The target is an FAD-binding FR-type domain-containing protein from Synergistota.

Target sequence: MTCKTMAPKDFRAELVENRKLDDGTFLMSLRCPEIARAAEPGQFVLLRPGAGNDPFLGRPLAVAAVDGDVFTVLLRVTGRGTEMLASRREGDFITVRGPSGRGFWSSREGEPLPGKIILAGGSVGAAPLIFAAGRLGSAVTAAAFGFAGRGWEGTAKLAEELVSGAGLFSDDGAFGRKGTVLAGLPDELPHDTEIWACGPVGMLRALAAKYPGSGSRVRVSLEARMACGAGGCLGCVIPLVTGNARVCADGPVFKAGEVKWDDLDQI

Starting minibinder sequence: MKSLEELLSEFTDPEVKIYLDALRGEIRRLLKQYNYRYVKSIDVIKKKPDSVTFLVIFIDQNGNVQLYYIEVEKDN

Predicted complex (target, then binder):
Amino acid sequence: MTCKTMAPKDFRAELVENRKLDDGTFLMSLRCPEIARAAEPGQFVLLRPGAGNDPFLGRPLAVAAVDGDVFTVLLRVTGRGTEMLASRREGDFITVRGPSGRGFWSSREGEPLPGKIILAGGSVGAAPLIFAAGRLGSAVTAAAFGFAGRGWEGTAKLAEELVSGAGLFSDDGAFGRKGTVLAGLPDELPHDTEIWACGPVGMLRALAAKYPGSGSRVRVSLEARMACGAGGCLGCVIPLVTGNARVCADGPVFKAGEVKWDDLDQI
Amino acid sequence: MKSLEELLSEFTDPEVKIYLDALRGEIRRLLKQYNYRYVKSIDVIKKKPDSVTFLVIFIDQNGNVQLYYIEVEKDN
Repeated sequence: MTCKTMAPKDFRAELVENRKLDDGTFLMSLRCPEIARAAEPGQFVLLRPGAGNDPFLGRPLAVAAVDGDVFTVLLRVTGRGTEMLASRREGDFITVRGPSGRGFWSSREGEPLPGKIILAGGSVGAAPLIFAAGRLGSAVTAAAFGFAGRGWEGTAKLAEELVSGAGLFSDDGAFGRKGTVLAGLPDELPHDTEIWACGPVGMLRALAAKYPGSGSRVRVSLEARMACGAGGCLGCVIPLVTGNARVCADGPVFKAGEVKWDDLDQI
Repeated sequence: MKSLEELLSEFTDPEVKIYLDALRGEIRRLLKQYNYRYVKSIDVIKKKPDSVTFLVIFIDQNGNVQLYYIEVEKDN
């Protein structure tokens, strides 16, 4: 008996559902057993918009869910590449690379789970936290999702449907509680509790400032800083207390206490 | 979490089971060569008359996923 071993870099995924949630926001479900069976919460994939083989043309998107051989991403149109992806039709094939990155909690036999997990998601940063809620079940004891408001109703509804008992927040008060996701978080972080967060950098900065003595129990995904997602550019460099890091290569998840929040925009 | 032997024991199809000794050897080789932490899963993705292709997923020491196709073929 002989073995032929191959480590593929790219996979061919069938788009099985492309659901418009809001103007410019889509929930895309792709059949790809390789990604669906491998993905962990906080990891991302690169979806290639066009027919080319250049990996730097991929768009980094967090995995929002897995069901059997299907994985799901939450896509916001922000440019030409995401516009091309959003226009793809069911039955189309999309080239996918991943899953990539260090997630919130990645492995059996790795780091033990915290006793309790609170999820704090903003905007499309809801995606990896929806995945965490589905994967971790009762270990997730609370969730808060915040949005700008008007124009996010479909995405907010999805988050509420997929994460039972989640609090919704909107900056303009169009739905849920008026205000930021921070209003749904405890004043003091219990010692047995971690916060896992993903969203706009301003939200994450404010979250880190709320718990200055607890930065080792707050995990943040800085996926909003990713550019290429392939490790080849310097667009995702962030300052850590230990030195500069690349979000796509060294993250996207970091402990909030590692990040130099005041220096974040200097790079 | 399942050991490598527990994962392999889940295959009950006699036409797959004939390939498992060779697959075990290749998986152990990859674990040693790359110092992977453990095997996450093993799945059959293709059967041919004289071969079976497995999807094997490892977790590395950084918690990252490493995916392999391993086709095990009968000798000529």

Every structure here is predicted, and every binding outcome is computed from those models rather than measured.

## Variant 1: D43E

Binder D43, on strand 1, lies against target R37 and forms a salt bridge with it. What happens when D43E lengthens this acid by one carbon?

Result: The variant is predicted to bind worse than the starting design, which remains the running best. No reliable binding pose emerges. Since the charge is unchanged, side-chain reach may matter here.

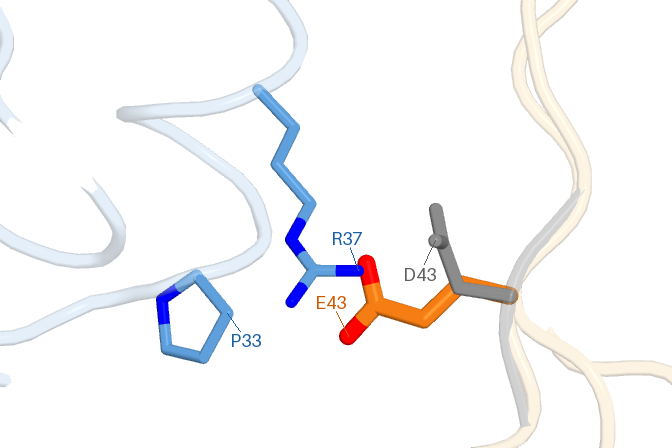
D43E overlaid on the earlier pose, with the old side chain gray, the new one orange, and target P33 and R37 blue. In every panel, a dashed line is a polar contact in that particular model; the text counts only contacts that most of the models share.

## Variant 2: E71D

On strand 3, binder E71 shares a backbone hydrogen bond with target K4. Does the shorter side chain of E71D make a difference?

Result: Predicted binding is about the same, and the edit is not kept. The backbone bond survives, which probably explains the tolerance, although binder I18 loses contact with target M1.

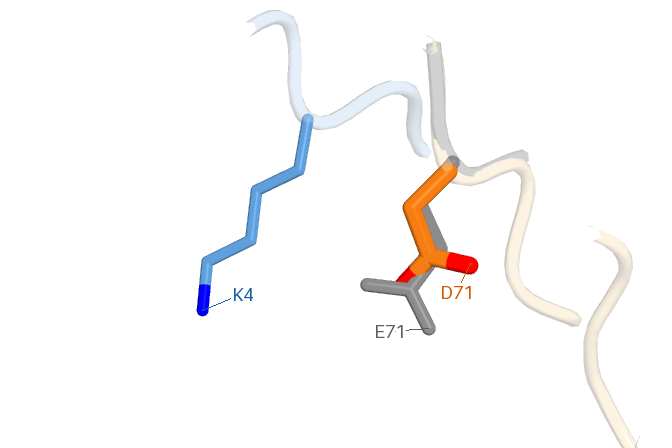
E71D beside target K4.

## Variant 3: E26V

Binder E26, in helix 2, rests against target C3 and hydrogen-bonds to target T5. How does the small, hydrophobic replacement E26V fare?

Result: It underperforms the running best in silico and cannot be placed reliably on the target. Valine's side chain cannot hydrogen-bond to target T5, a plausible cause.

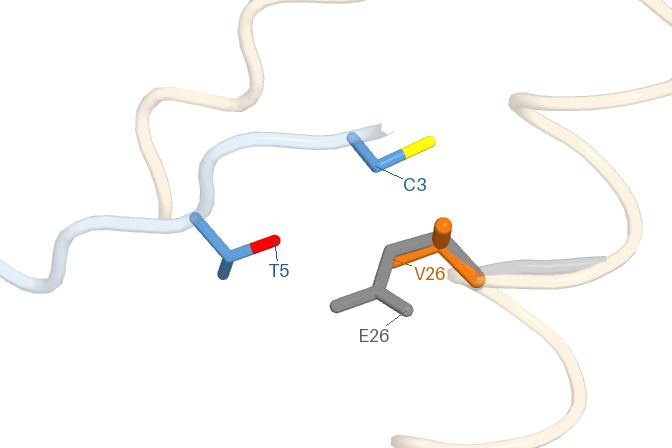
E26V overlaid on the earlier pose, with target C3 and T5.

## Variant 4: E26F

What if E26F puts an aromatic ring in place of the same glutamate, next to target C3 and T5?

Result: Binding is again predicted to be worse, with an uncertain pose. Both a small and a large hydrophobe fall short, suggesting that glutamate's polar tip matters. The binder keeps E26.

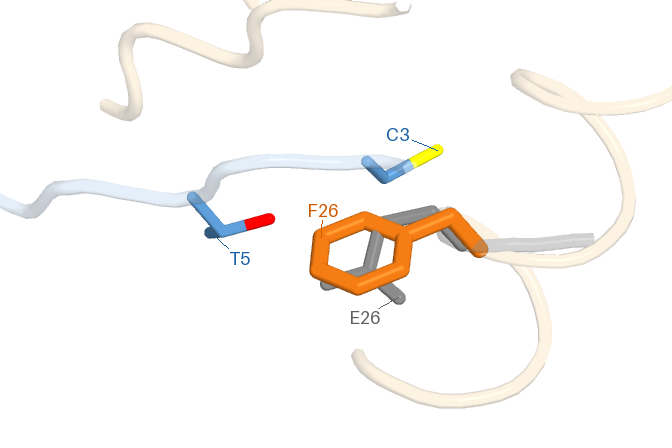
E26F superimposed on the earlier pose near target C3 and T5.

## Variant 5: Y19Q

Binder Y19, also in helix 2, leans on target M1. What follows when Y19Q trades its ring for an amide?

Result: This variant underperforms in silico, and its position on the target is unresolved. Glutamine probably offers the target's methionine less hydrophobic surface than tyrosine does.

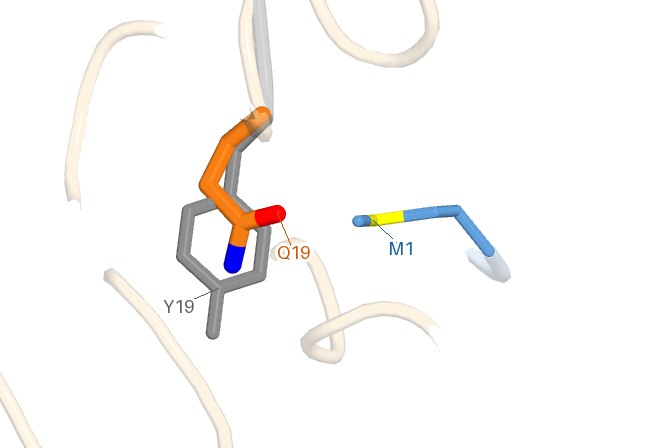
Y19Q laid over the earlier pose beside target M1.

## Variant 6: L30F

Binder L30, in helix 2, only grazes target T5. How does the bulkier L30F compare?

Result: The model predicts worse binding and finds no dependable pose. So faint a contact does not explain the outcome, though the ring might crowd its neighbours.

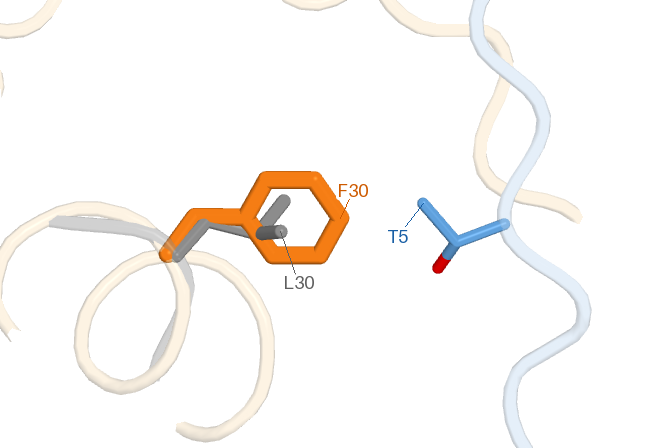
L30F overlaid on the earlier pose near target T5.

## Variant 7: M1Q

The binder's own M1, in its terminal loop, brushes target R108. Does the polar edit M1Q matter?

Result: The variant is level with the running best in silico and is not carried forward. Binder Q1 makes no consistent target contact, suggesting that this position contributes little.

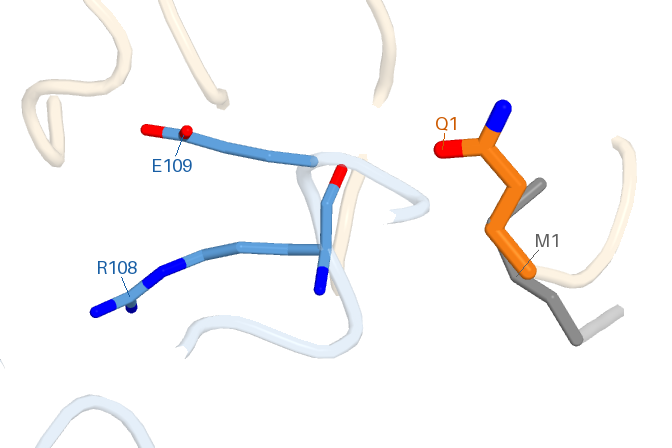
Binder edit M1Q with target R108 and E109.

## Variant 8: V65P

Binder V65, near the start of strand 3, sits against target A38 and P99. What is the effect of V65P?

Result: It outperforms the starting design in silico by a wide margin and becomes the running best. Binder P65 touches the same two residues, so new partners do not explain the gain. Proline restricts backbone rotation and may hold this end of the strand in a shape that suits the target.

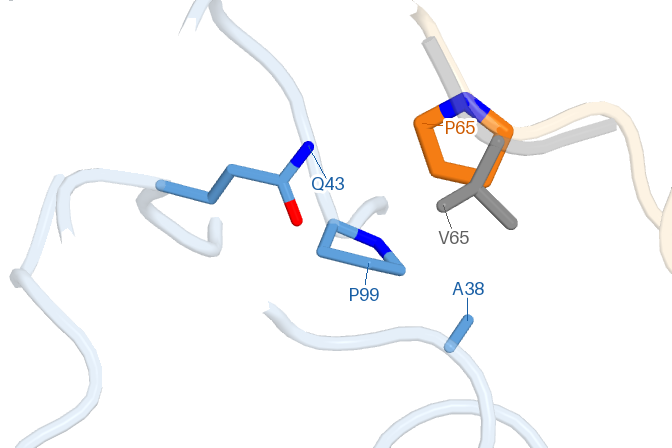
V65P among target A38, Q43 and P99.

## Variant 9: Y69E

Binder Y69, on strand 3, pairs its backbone with target M6, presses against target M6, P8 and E34, and hydrogen-bonds to that glutamate. With V65P in place, how does Y69E fare?

Result: The variant is predicted to bind far worse, and no trustworthy pose is found. Removing the ring while placing a negative charge near target E34 likely combines lost packing with repulsion.

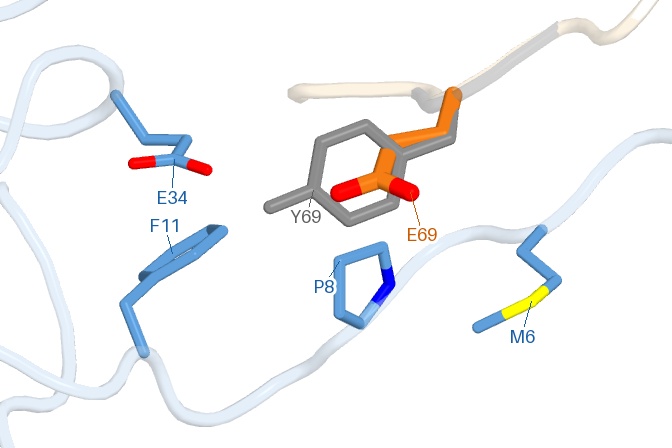
Y69E overlaid on the earlier pose, with target M6, P8, F11 and E34.

## Variant 10: Y69N

What happens when Y69N instead replaces that tyrosine, beside target M6, P8 and E34, with a neutral amide?

Result: It underperforms in silico, so Y69 stays. Binder N69 retains the backbone bond to target M6 and a hydrogen bond to target E34, but the ring's packing is gone, and binder P65 loses contact with target A38 and P99. Hydrogen bonding alone seems unable to replace the aromatic surface.

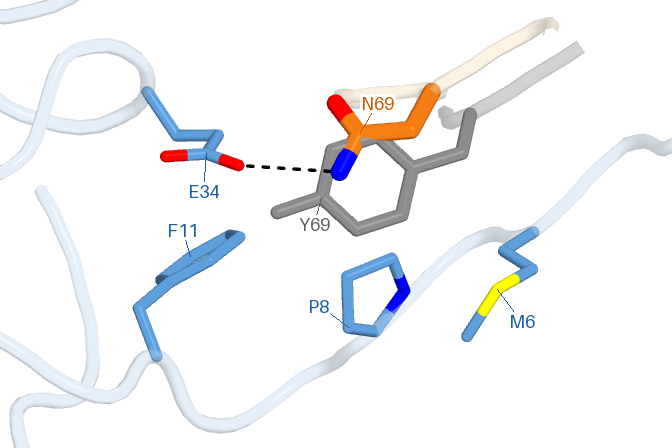
Y69N with target M6, P8, F11 and E34.

## Variant 11: N62Y

Binder N62, in a loop, has only glancing contact with target R108. What does the larger side chain of N62Y do?

Result: Predicted binding is worse, and the edit is dropped. Binder Y62 merely skims target R102 instead. These marginal contacts leave the decline unexplained.

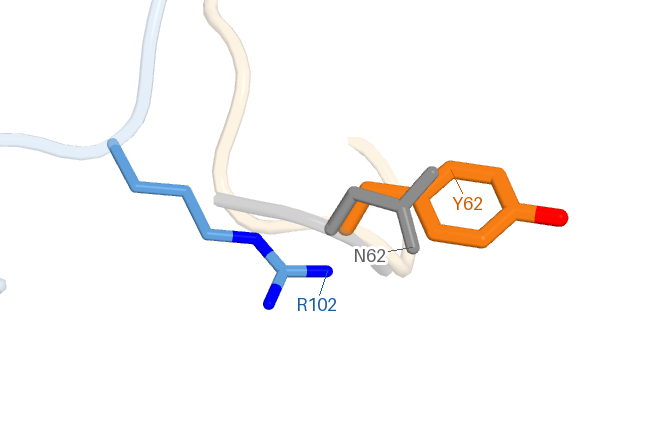
N62Y near target R102.

## Variant 12: L67I

Binder L67, on strand 3, nestles against target F11, E34 and A38. Does moving its branch point with L67I change anything?

Result: The variant is predicted to bind better, making V65P/L67I the running best. Binder I67 has the same three partners. Isoleucine branches next to the backbone and generally favors strands, so it may steady this segment or fit the patch more closely.

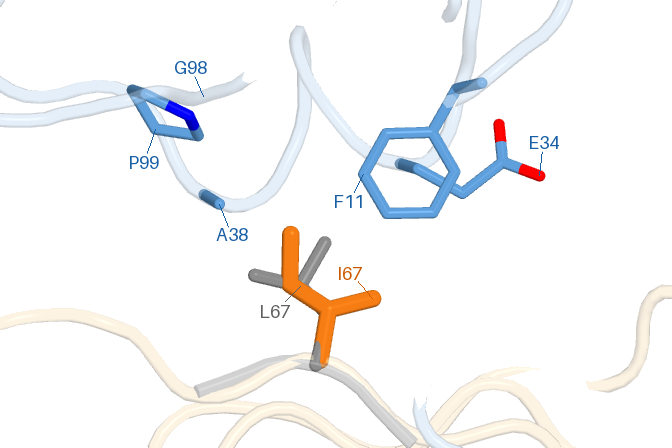
L67I with target F11, E34, A38, G98 and P99.

## Variant 13: K74S

Binder K74, in the loop after strand 3, lightly touches target M1. How does the short, uncharged K74S compare?

Result: It performs about equally in silico and is not adopted. Binder S74 touches target M1 just as lightly, so lysine's length and charge appear dispensable.

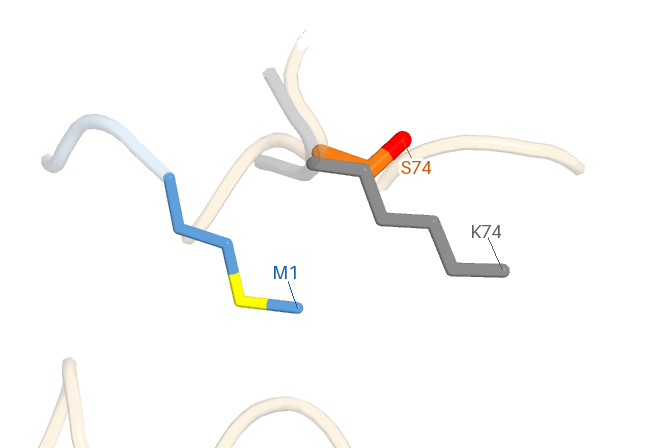
K74S beside target M1.

## Variant 14: E73H

Binder E73, on strand 3, pairs its backbone with target T2 and lies along target K4, forming a salt bridge. What comes of E73H?

Result: Predicted binding is essentially unchanged, and the running best stands. Binder H73 keeps the backbone bond but gives up both contacts with target K4. Elsewhere, binder M1 settles against target R108, and binder K40 loses its hydrogen bond to the backbone of target R37. The salt bridge looks nonessential.

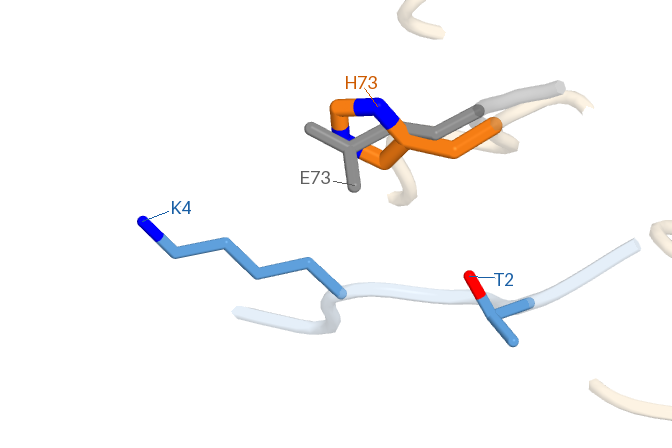
E73H with target T2 and K4.

## Variant 15: E73D

What if E73D shortens the same glutamate, next to target T2 and K4, while keeping its charge?

Result: This too roughly matches the running best in silico and is not kept. The backbone bond to target T2 persists, the contacts with target K4 disappear, and binder M1 again meets target R108. Both edits suggest that backbone pairing counts for more here than the side chain.

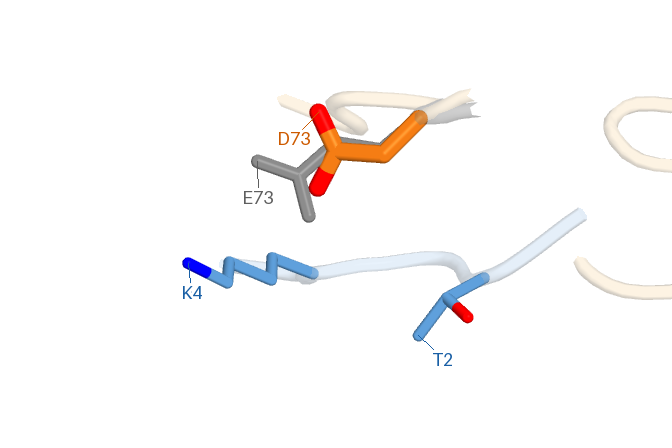
E73D with target T2 and K4.

## Variant 16: N64L

Binder N64, on strand 3, just reaches target G101. How does the similarly sized but hydrophobic N64L fare?

Result: It outperforms the running best in silico and is carried forward. Binder L64 makes only light contact with target Q43, G101 and R102. Meanwhile, target R37 loses its backbone hydrogen bond with binder K40 and its packing with binder D43, though the salt bridge remains. The contacts do not clearly explain the gain; leucine's greater preference for strands may contribute.

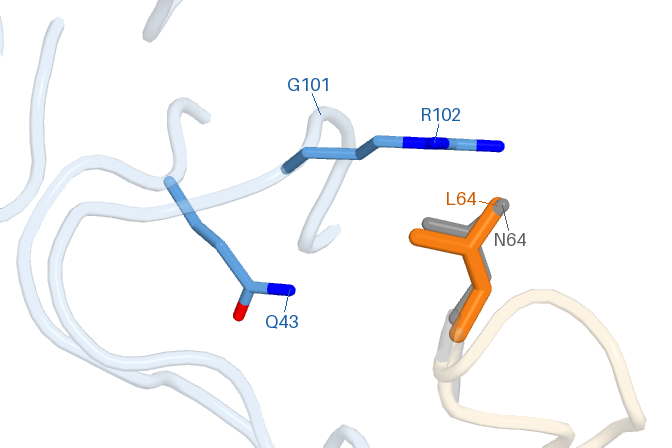
N64L near target Q43, G101 and R102.

## The overall design

The best design is N64L/V65P/L67I. It is predicted to bind far better than the starting design, with a confidently modelled interface.

Final sequence: MKSLEELLSEFTDPEVKIYLDALRGEIRRLLKQYNYRYVKSIDVIKKKPDSVTFLVIFIDQNGLPQIYYIEVEKDN

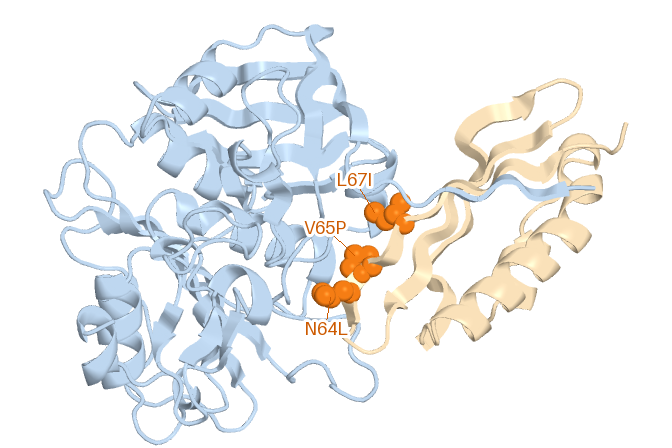
The whole final complex, with the target pale blue, the binder pale orange, and the N64L/V65P/L67I side chains as orange spheres.

## What this target wants from a binder

The predictions favor a strand that runs alongside the target's N-terminal strand, pairing the backbones of binder positions 69, 71 and 73 with target M6, K4 and T2. Positions 71 and 73 tolerate the replacements tried. Position 69 prefers tyrosine, which in the final model rests against target P8, F11 and E34 and hydrogen-bonds to the last of these.

The computed gains come earlier in that binder strand: leucine at 64, proline at 65 against target A38 and P99, and isoleucine at 67 against target F11, E34 and A38. Proline gives the largest gain, and none of the three gains a close packing partner, so local shape is a plausible common factor.

Elsewhere on the binder, the predictions favor aspartate at 43 for target R37, glutamate at 26 for target C3 and T5, and tyrosine at 19 for target M1. They disfavor lengthening the acid at 43, making 26 hydrophobic, introducing aromatic bulk at 30 or 62, and exchanging the tyrosine at 19 or 69 for a smaller polar residue, above all an acid at 69 beside target E34.